Engineer: The target is a DUF2624 domain-containing protein from Eubacterium, possibly a single domain of it: MENNIDDILKDKAFDCMDDKNKQELKELCIKMQGKSVEEALPFLMSYSGRLKNSKCTKSEKQAIIKILLSQLNDNERKQIMKFLKIMGM

The starting nanobody, numbered sequentially along the chain, is: QVQLVESGGGLVQPGGSLRLSCAASGFTIGDALTSWVRQAPGEGFEWVSSISRNGNTFDGDSAKGRFTTSRDDAKNTLYLQMSNLQPEDTGVYYCATFYRDHGGQFRLSWGQGTQVTVSS

Structure prediction before any mutation:
């Protein structure tokens, strides 16, 4: 699992992020493992807020959010994506 | 049927305090993730805070140091204690909940909001 996230973070979609920000994303993914979606979502909200203020492009932010949501089922992902879009995240 | 009803808004001077309530029915608020969000006139929505099933609170940048979110499971009610209010805190405050219906479907529901106006 950790090795998979390291490989994913090498994708060019994450080039807008420095090594510190990539490490924070990795730590967030690990922290979210083993939590219910209800427990994990506030961490997603906090991180998404930081992405809103980042210099990443809209498509780069969407790619990062998709990674964070990859552990969710389709129904959960759809509802959370609706909420994040409403929040401008 | 799930319902969220916000109350406690009003007109307050800068530096003042308000306590908002969000009364929930049709689901157990302690089993859900419920958030405060707000919308200033002519602007998009802003996340204010969330409270998890475990009672852990998470604050957006606007809330840190000034707002406290709490939950009373016996009353099935979420609270937002706001202090040191400033004109930029003016807006409609909503509670929004992610809950699971009886079929296990993850759903998002919103209240109708309560107006907060901070005016000198």
């Amino acid at each position: 699992m950790e090795n998979n996230i390291d490989d994913i973070l090498k994708d060019k979609a994450f080039d807008c992020m420095d090594d510190k920000n990539k490490q924070e994303l990795k730590e967030l993914c690990i922290k979210m493992q083993g939590k219910s979606v209800e427990e994990a979502l506030p961490f997603l909200m906090s991180y998404s807020g930081r992405l809103k203020n980042s210099k990443c492009t809209k498509s780069e932010k969407q790619a990062i959010i998709k990674i964070l949501l990859s552990q969710l089922n389709d129904n959960e992902r759809k509802q959370i994506m609706k909420f994040l879009k409403i929040m401008g995240m | 049927q799930v319902q969220l009803v916000e109350s406690g808004g009003g007109l307050v001077q800068p530096g003042g305090s308000l306590r908002l309530s969000c009364a929930a029915s049709g689901f157990t608020i302690g089993d859900a993730l419920t958030s405060w969000v707000r919308q200033a006139p002519g602007e998009g929505f802003e996340w204010v805070s969330s409270i998890s099933r475990n009672g852990n609170t998470f604050d957006g940048d606007s809330a840190k140091g000034r707002f406290t979110t709490s939950r009373d499971d016996a009353k099935n009610t979420l609270y937002l204690q706001m202090s040191n209010l400033q004109p930029e805190d003016t807006g409609v405050y909503y509670c929004a909940t992610f809950y699971r219906d009886h079929g296990g479907q993850f759903r998002l529901s919103w209240g109708q909001g309560t107006q907060v106006t901070v005016s000198s």

Analyst: Every structure and every effect on binding here is computed, not measured.

Engineer: The first design changes the binder's CDR3, arginine 100 to lysine and leucine 108 to tyrosine. What do the original residues do?

Analyst: Arg100 forms salt bridges with the target's Glu38 and Glu76, and Leu108 rests against its Phe83. Predicted affinity falls sharply, and no reliable binding mode emerges. Lysine keeps the charge but may bridge the glutamates less well, or tyrosine may crowd Phe83.

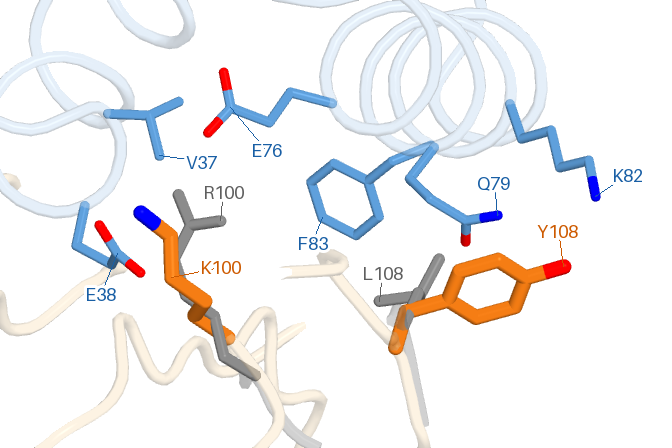
Leucine 108 to tyrosine and arginine 100 to lysine, overlaid on the earlier pose near Glu38, Glu76 and Phe83, with old side chains gray, new ones orange and target residues blue. Dashes in these pictures mark polar contacts in a single prediction; the description keeps to bonds found in a majority of the models.

Engineer: What about phenylalanine 58 to tryptophan in CDR2, with phenylalanine 98 to valine in CDR3?

Analyst: Phe58 lies against the target's Pro42 and Phe43, and Phe98 against its Leu41, Gln79 and Phe83. The pair is expected to hurt badly, leaving the pose uncertain. Valine may underfill a largely hydrophobic site, though the bulkier tryptophan could also contribute.

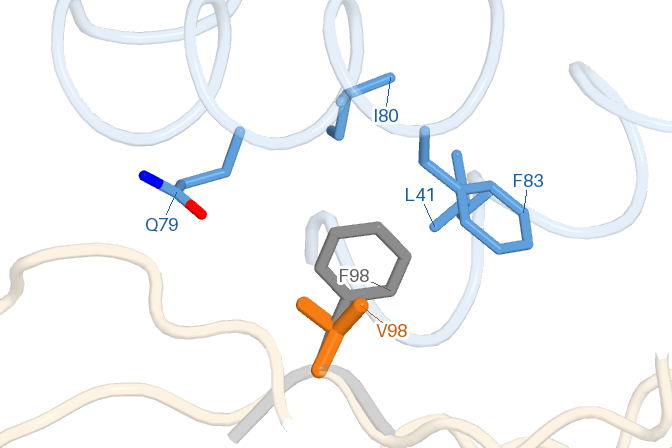
Phenylalanine 98 to valine, overlaid on the earlier pose by the target's Leu41, Gln79 and Phe83.

Engineer: And phenylalanine 98 to leucine with leucine 108 to glycine?

Analyst: Both original residues touch the target's Phe83. Predicted affinity drops steeply, with no dependable placement of the binder. Shrinking both probably strips away hydrophobic cover, and glycine may also loosen the loop.

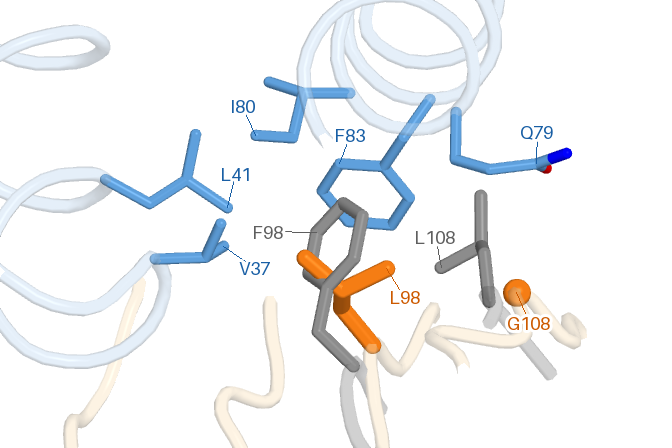
Phenylalanine 98 to leucine and leucine 108 to glycine, near the target's Leu41 and Phe83.

Engineer: Next come serine 52 to threonine in CDR2, plus glutamine 105 to arginine and phenylalanine 106 to leucine in CDR3.

Analyst: Ser52 has no consistent contact, and Gln105 grazes the target's Asn75. Phe106 meets its Val37, Glu38, Glu76, Gln79 and Ile80, with a backbone hydrogen bond to Asn75. These mutations are expected to enhance affinity, and this design becomes the reference, the best so far on which later ones build.

Thr52 brushes Glu38 and Pro42, Arg105 leans on Asn75, and Leu106 keeps the backbone bond and the Glu76 and Gln79 contacts. An aromatic ring seems unnecessary at 106, but no single mutation can claim the gain.

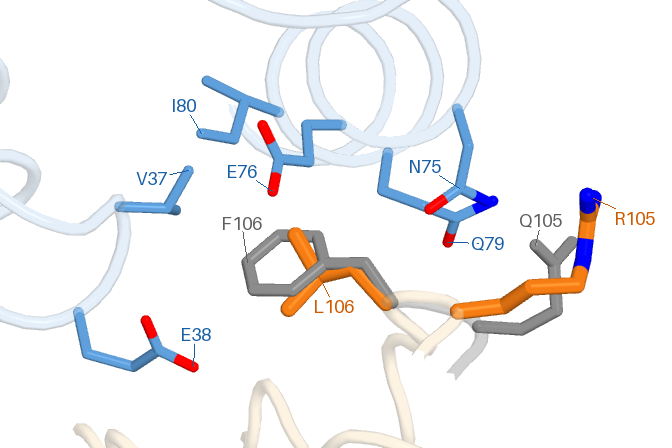
Phenylalanine 106 to leucine and glutamine 105 to arginine, by the target's Asn75, Glu76 and Gln79.

Engineer: How does threonine 52 to leucine fare with leucine 108 to proline?

Analyst: Thr52 only skims the target, while Leu108 touches its Phe83 and makes a backbone hydrogen bond to Gln79. Predicted affinity falls a long way, and the pose is unresolved. Proline lacks an amide hydrogen and constrains the backbone, which could disrupt that bond; leucine may also be too large at 52.

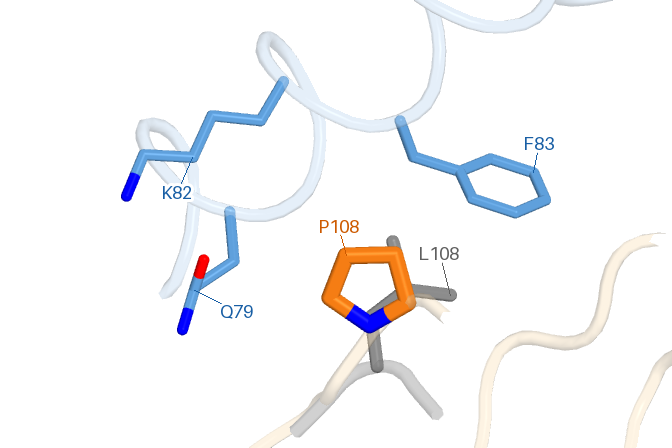
Leucine 108 to proline, beside the target's Gln79, Lys82 and Phe83.

Engineer: Suppose we take phenylalanine 98 to valine and leucine 108 to tryptophan.

Analyst: Phe98 here contacts the target's Leu41, Gln79, Ile80 and Phe83, and Leu108 shares Gln79 and Phe83. This is expected to reduce affinity severely, and no convincing complex forms. Extra bulk at 108 apparently cannot replace the ring at 98.

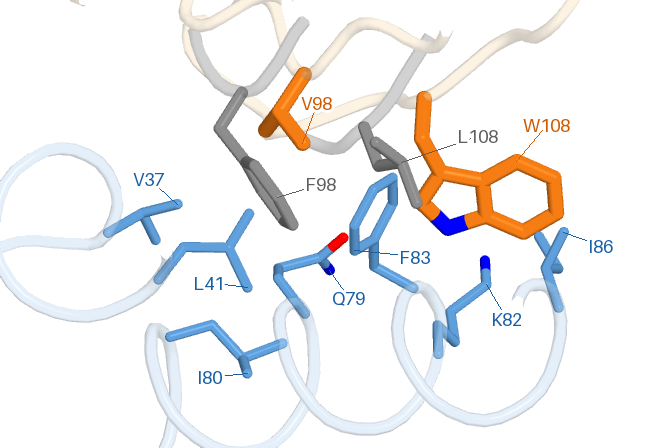
Phenylalanine 98 to valine and leucine 108 to tryptophan, around the target's Gln79 and Phe83.

Engineer: What happens with arginine 53 to serine in CDR2 and arginine 100 to tyrosine?

Analyst: Arg53 now just brushes the target's Ser36 and Glu38, while Arg100 holds its salt bridges to Glu38 and Glu76. Predicted affinity rises, making this the reference.

Ser53 hydrogen-bonds to Glu38 through backbone and side chain, and Tyr100 hydrogen-bonds to Glu76. The binder's Thr52 settles against Glu38, and Phe98 and Leu106 reach the target's Val37, although some contacts with Leu41, Pro42 and Phe43 go. Well-placed neutral donors seem to suit these glutamates, so the salt bridges are dispensable in this combination.

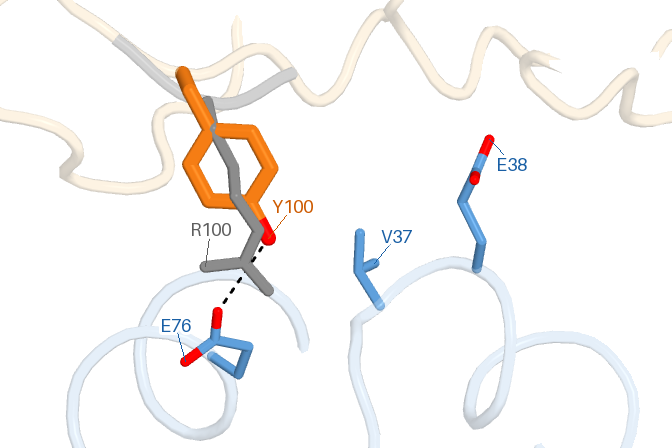
Arginine 100 to tyrosine, near the target's Val37, Glu38 and Glu76.

Engineer: Then tyrosine 100 to leucine and arginine 105 to leucine?

Analyst: Tyr100 bonds to the target's Glu76, and Arg105 lies along its Asn75. The change is expected to hurt greatly. The binder adopts another pose, with Leu100 against the target's Met81 and Ile86 and Leu105 grazing Gln62. Losing the hydroxyl that engages Glu76 may remove an anchor.

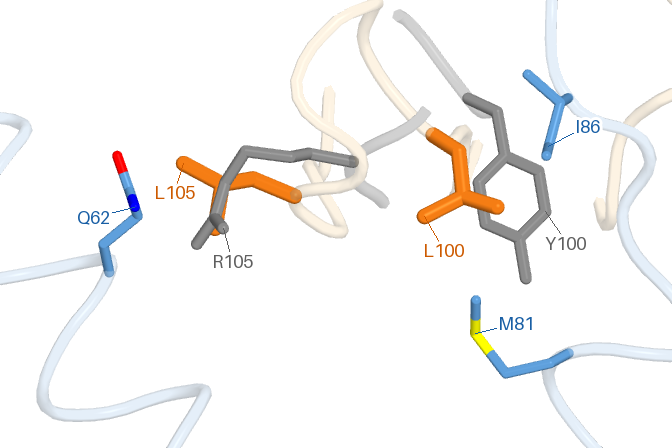
Tyrosine 100 to leucine and arginine 105 to leucine, with the old binder overlaid on the new pose near the target's Gln62, Met81 and Ile86.

Engineer: Consider phenylalanine 58 to tyrosine with phenylalanine 98 to isoleucine.

Analyst: In the reference, Phe58 covers the target's Leu41 and Pro42, and Phe98 its Val37, Gln79, Ile80 and Phe83. Predicted affinity plunges, and the binder cannot be placed reliably. Branched isoleucine may fit poorly where a flat ring sat, though the added hydroxyl at 58 is not cleared by this pair.

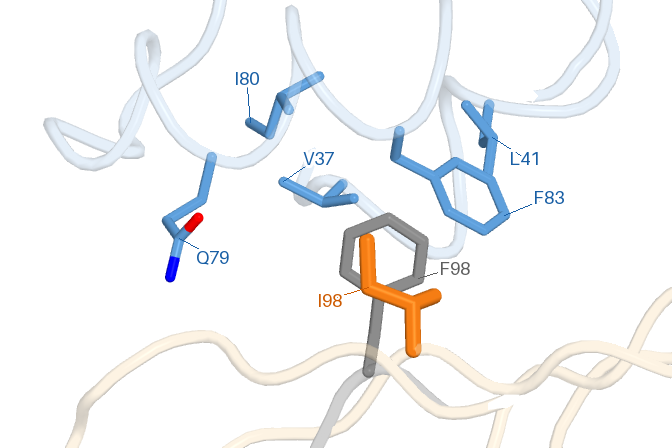
Phenylalanine 98 to isoleucine, among the target's Val37, Ile80 and Phe83.

Engineer: Within CDR2, what about serine 50 to glutamate and threonine 52 to proline?

Analyst: Ser50 lightly touches the target's Leu41, and Thr52 sits against its Glu38. A large loss of affinity is predicted. Glu50 reaches Pro42, Pro52 still meets Glu38, and the binder's Ala96 gains Phe83, so the contacts alone don't explain it. Burying a charge or distorting the loop are possible costs.

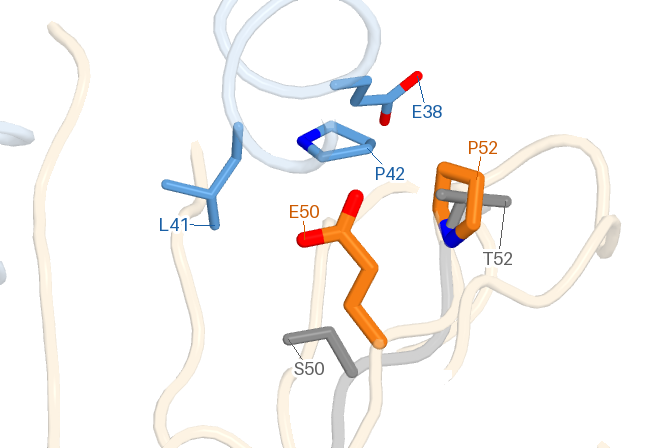
Serine 50 to glutamate and threonine 52 to proline, by the target's Glu38, Leu41 and Pro42.

Engineer: And phenylalanine 58 to tryptophan with arginine 105 to tyrosine?

Analyst: Phe58 rests on the target's Leu41 and Pro42, and Arg105 on its Asn75. Together the mutations are expected to reduce affinity sharply. The pose changes, putting Trp58 against the target's Val37, Glu38 and Leu41, and Tyr105 faintly against Gln62. One or both rings may not fit the earlier arrangement.

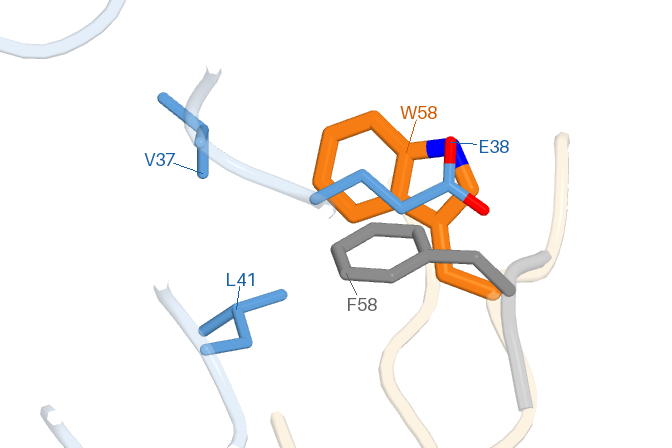
Phenylalanine 58 to tryptophan, with the old binder overlaid on the new pose by the target's Val37, Glu38 and Leu41.

Engineer: Take serine 35 to tyrosine in CDR1, with serine 50 to tyrosine and serine 53 to histidine.

Analyst: Ser35 skims the target's Leu41 and Phe83, Ser50 skims Leu41, and Ser53 bonds to Glu38. Predicted affinity falls heavily. Tyr35 presses on Leu41 and Phe83, Tyr50 meets Leu41 and Pro42 and bonds to the Glu38 backbone, and His53 keeps the Glu38 bonds. However, the binder's Val37 loses Phe83, Phe98 trades the target's Val37 for Leu41, and Leu108 loses Lys82. The added bulk may displace better packing.

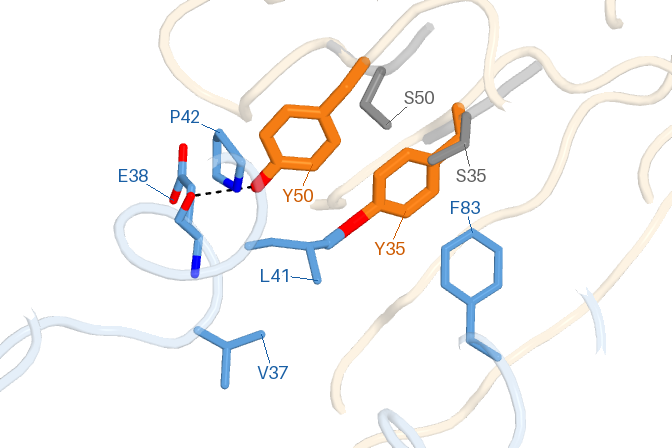
Serine 50 to tyrosine and serine 35 to tyrosine, near the target's Glu38, Leu41, Pro42 and Phe83.

Engineer: What of serine 50 to arginine and threonine 52 to isoleucine?

Analyst: Ser50 is at the edge of the target's Leu41, and Thr52 contacts its Glu38. This is expected to hurt severely, with no trustworthy pose. Glutamate, tyrosine and arginine at 50 all accompany losses, suggesting limited room, although each comes with other mutations.

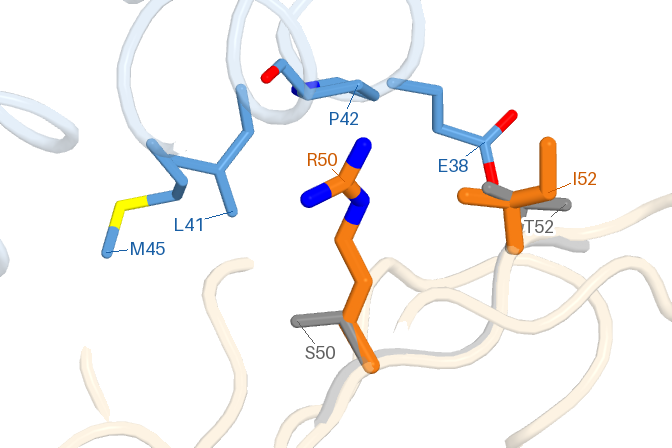
Serine 50 to arginine and threonine 52 to isoleucine, overlaid on the earlier pose near the target's Glu38, Leu41 and Pro42.

Engineer: How about serine 53 to lysine, phenylalanine 98 to leucine and leucine 106 to isoleucine?

Analyst: Ser53 bonds to the target's Glu38, and Phe98 fills the patch around Ile80 and Phe83. Leu106 touches the target's Val37, Glu76 and Gln79 and bonds to Asn75 through its backbone. Predicted affinity is far lower, and the binding mode is unclear. Losing the ring at 98 is a recurring suspect, but either other mutation could matter.

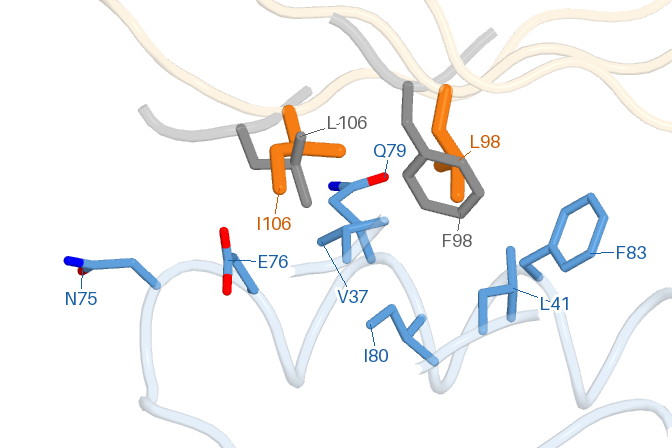
Leucine 106 to isoleucine and phenylalanine 98 to leucine, by the target's Asn75, Gln79 and Phe83.

Engineer: Now phenylalanine 58 to tyrosine, with arginine 105 to glutamine, the starting residue.

Analyst: Phe58 contacts the target's Leu41 and Pro42, and Arg105 its Asn75. The pair is expected to help, and the design becomes the reference. Tyr58 keeps Pro42, while Phe98 regains Leu41. Gln105 hydrogen-bonds to Asn75, as does the backbone of the binder's Gly104, which may steady the loop. Since Tyr58 is tolerated here, isoleucine at 98 looks the likelier cause of their earlier joint loss.

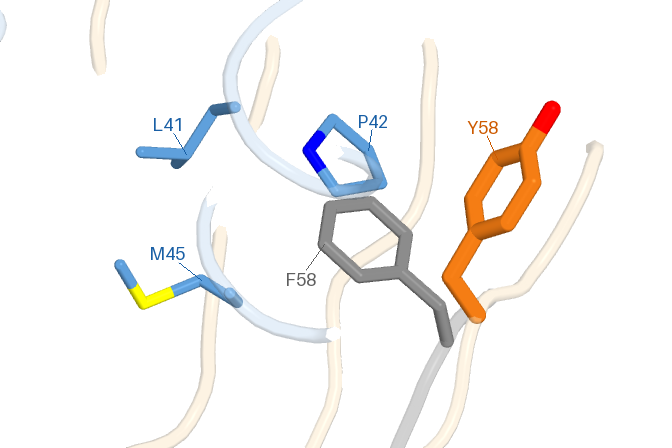
Phenylalanine 58 to tyrosine, beside the target's Leu41, Pro42 and Met45.

Engineer: What follows from aspartate 31 to arginine in CDR1 and glutamine 105 to leucine?

Analyst: Asp31 has no lasting contact, and Gln105 bonds to the target's Asn75. Predicted affinity is about unchanged, so the reference stays. Arg31 makes no regular contact either, Leu105 merely grazes Asn75, and the Gly104 bond disappears. Those bonds therefore seem less important than they look.

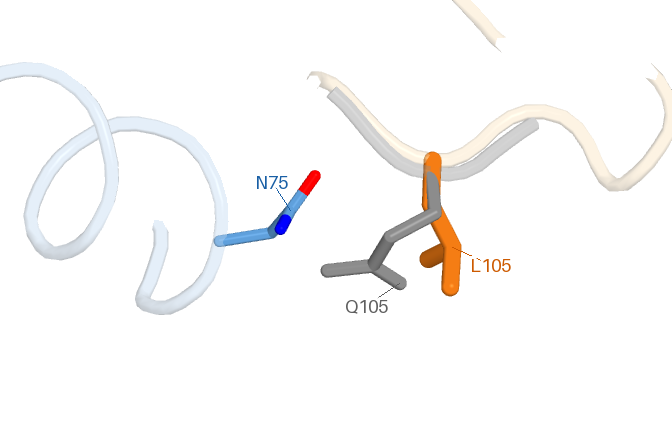
Glutamine 105 to leucine, next to the target's Asn75.

Engineer: And threonine 28 to serine in CDR1, with tyrosine 99 to arginine and arginine 107 to glutamine in CDR3?

Analyst: Only Arg107 touches the target, lightly at Gln79. The mutations are expected to leave affinity much the same, and none is kept. Gln107 also brushes Gln79, while Ser28 and Arg99 remain unengaged. Tyr100 adds packing with the target's Val37 and Glu76 and a bond to the Val37 backbone, without evident benefit.

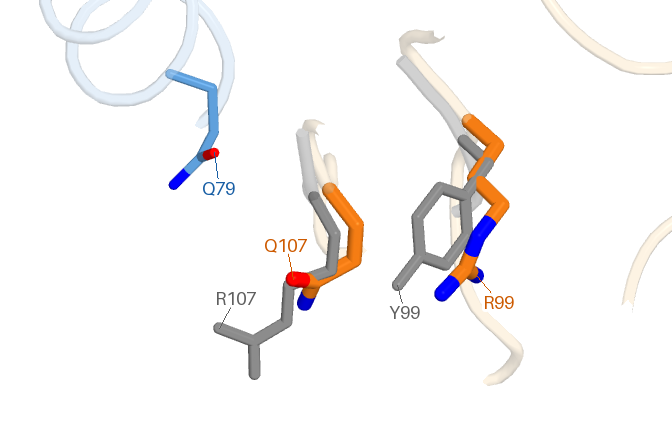
Arginine 107 to glutamine and tyrosine 99 to arginine, with the target's Gln79.

Engineer: What about threonine 34 to serine in CDR1, asparagine 56 to threonine in CDR2 and glutamine 105 to leucine?

Analyst: Thr34 and Asn56 have no stable contacts, and Gln105 bonds to the target's Asn75. Predicted affinity holds about level, and the reference stands. Ser34 and Thr56 stay uninvolved, Leu105 skims Asn75, and the Gly104 bond again goes. This tolerance of Leu105 points toward Leu100 as the cause of their earlier shared loss.

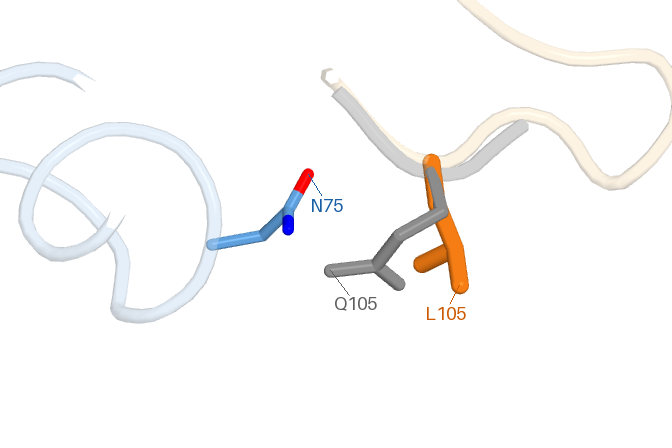
Glutamine 105 to leucine, alongside the target's Asn75.

Engineer: Consider leucine 33 to phenylalanine in CDR1, tyrosine 58 to phenylalanine and phenylalanine 98 to tryptophan.

Analyst: Leu33 meets the target's Val37, Glu38 and Leu41, and Tyr58 its Pro42. Phe98 spans its Val37, Leu41, Gln79, Ile80 and Phe83. Predicted affinity falls, though less drastically than in the other losses. All three positions keep their contacts and Phe33 adds Pro42, but Leu108 loses its Gln79 bond and its contact with Lys82. The larger rings may nudge CDR3 out of place.

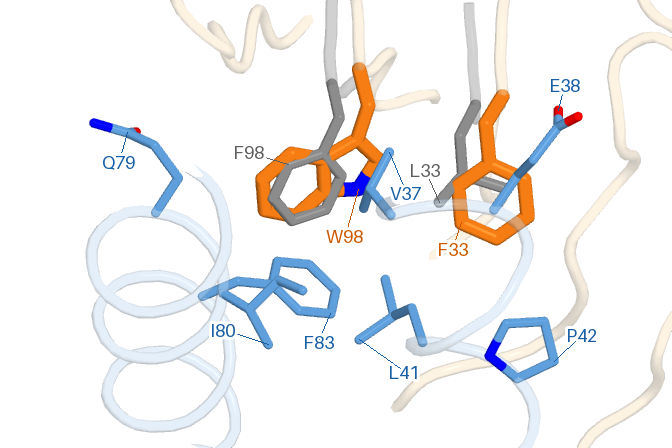
Phenylalanine 98 to tryptophan and leucine 33 to phenylalanine, around the target's Val37, Leu41, Pro42 and Phe83.

Engineer: Which design comes out best overall?

Analyst: The standing reference, with Thr52, Ser53, Tyr58, Tyr100 and Leu106, and with Gln105 restored. Its interface is modelled confidently, and its predicted affinity is far above that of the start: QVQLVESGGGLVQPGGSLRLSCAASGFTIGDALTSWVRQAPGEGFEWVSSITSNGNTYDGDSAKGRFTTSRDDAKNTLYLQMSNLQPEDTGVYYCATFYYDHGGQLRLSWGQGTQVTVSS

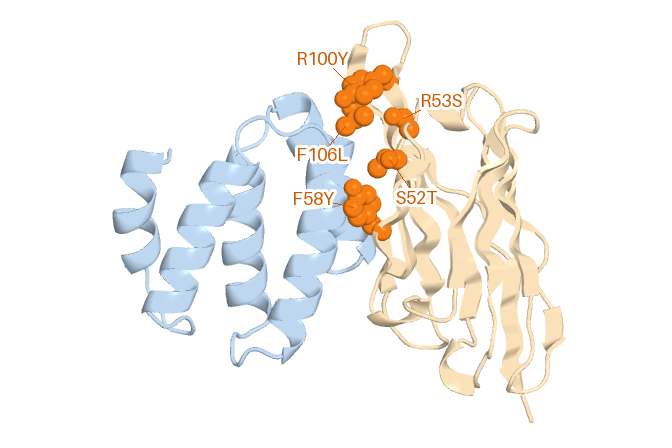
The final complex, with the target pale blue, the binder pale orange and side chains that differ from the start as orange spheres.

Engineer: So what does this target want from a binder?

Analyst: The predictions favor close hydrophobic packing across its helices. The binder's Phe98 is central, with Leu33, Leu106 and Leu108 around it. Framework residues Val37, Phe45, Trp47 and Trp110 together cover the target's Met45, Phe83, Ile86 and Met87, and Tyr58 covers its Pro42.

At the polar edge, they favor neutral partners: Thr52 and Ser53 for the target's Glu38, Tyr100 for Glu76, and backbone bonds from 106 and 108 to Asn75 and Gln79. Position 105 accepts glutamine or leucine, and the changes at 28, 31, 34, 56, 99 and 107 matter little.

They argue against replacing Phe98 or Leu108, enlarging the serines at 35 and 50, or putting proline at 52, tryptophan at 58 or leucine at 100. Because the mutations come in groups, each of these preferences remains an inference.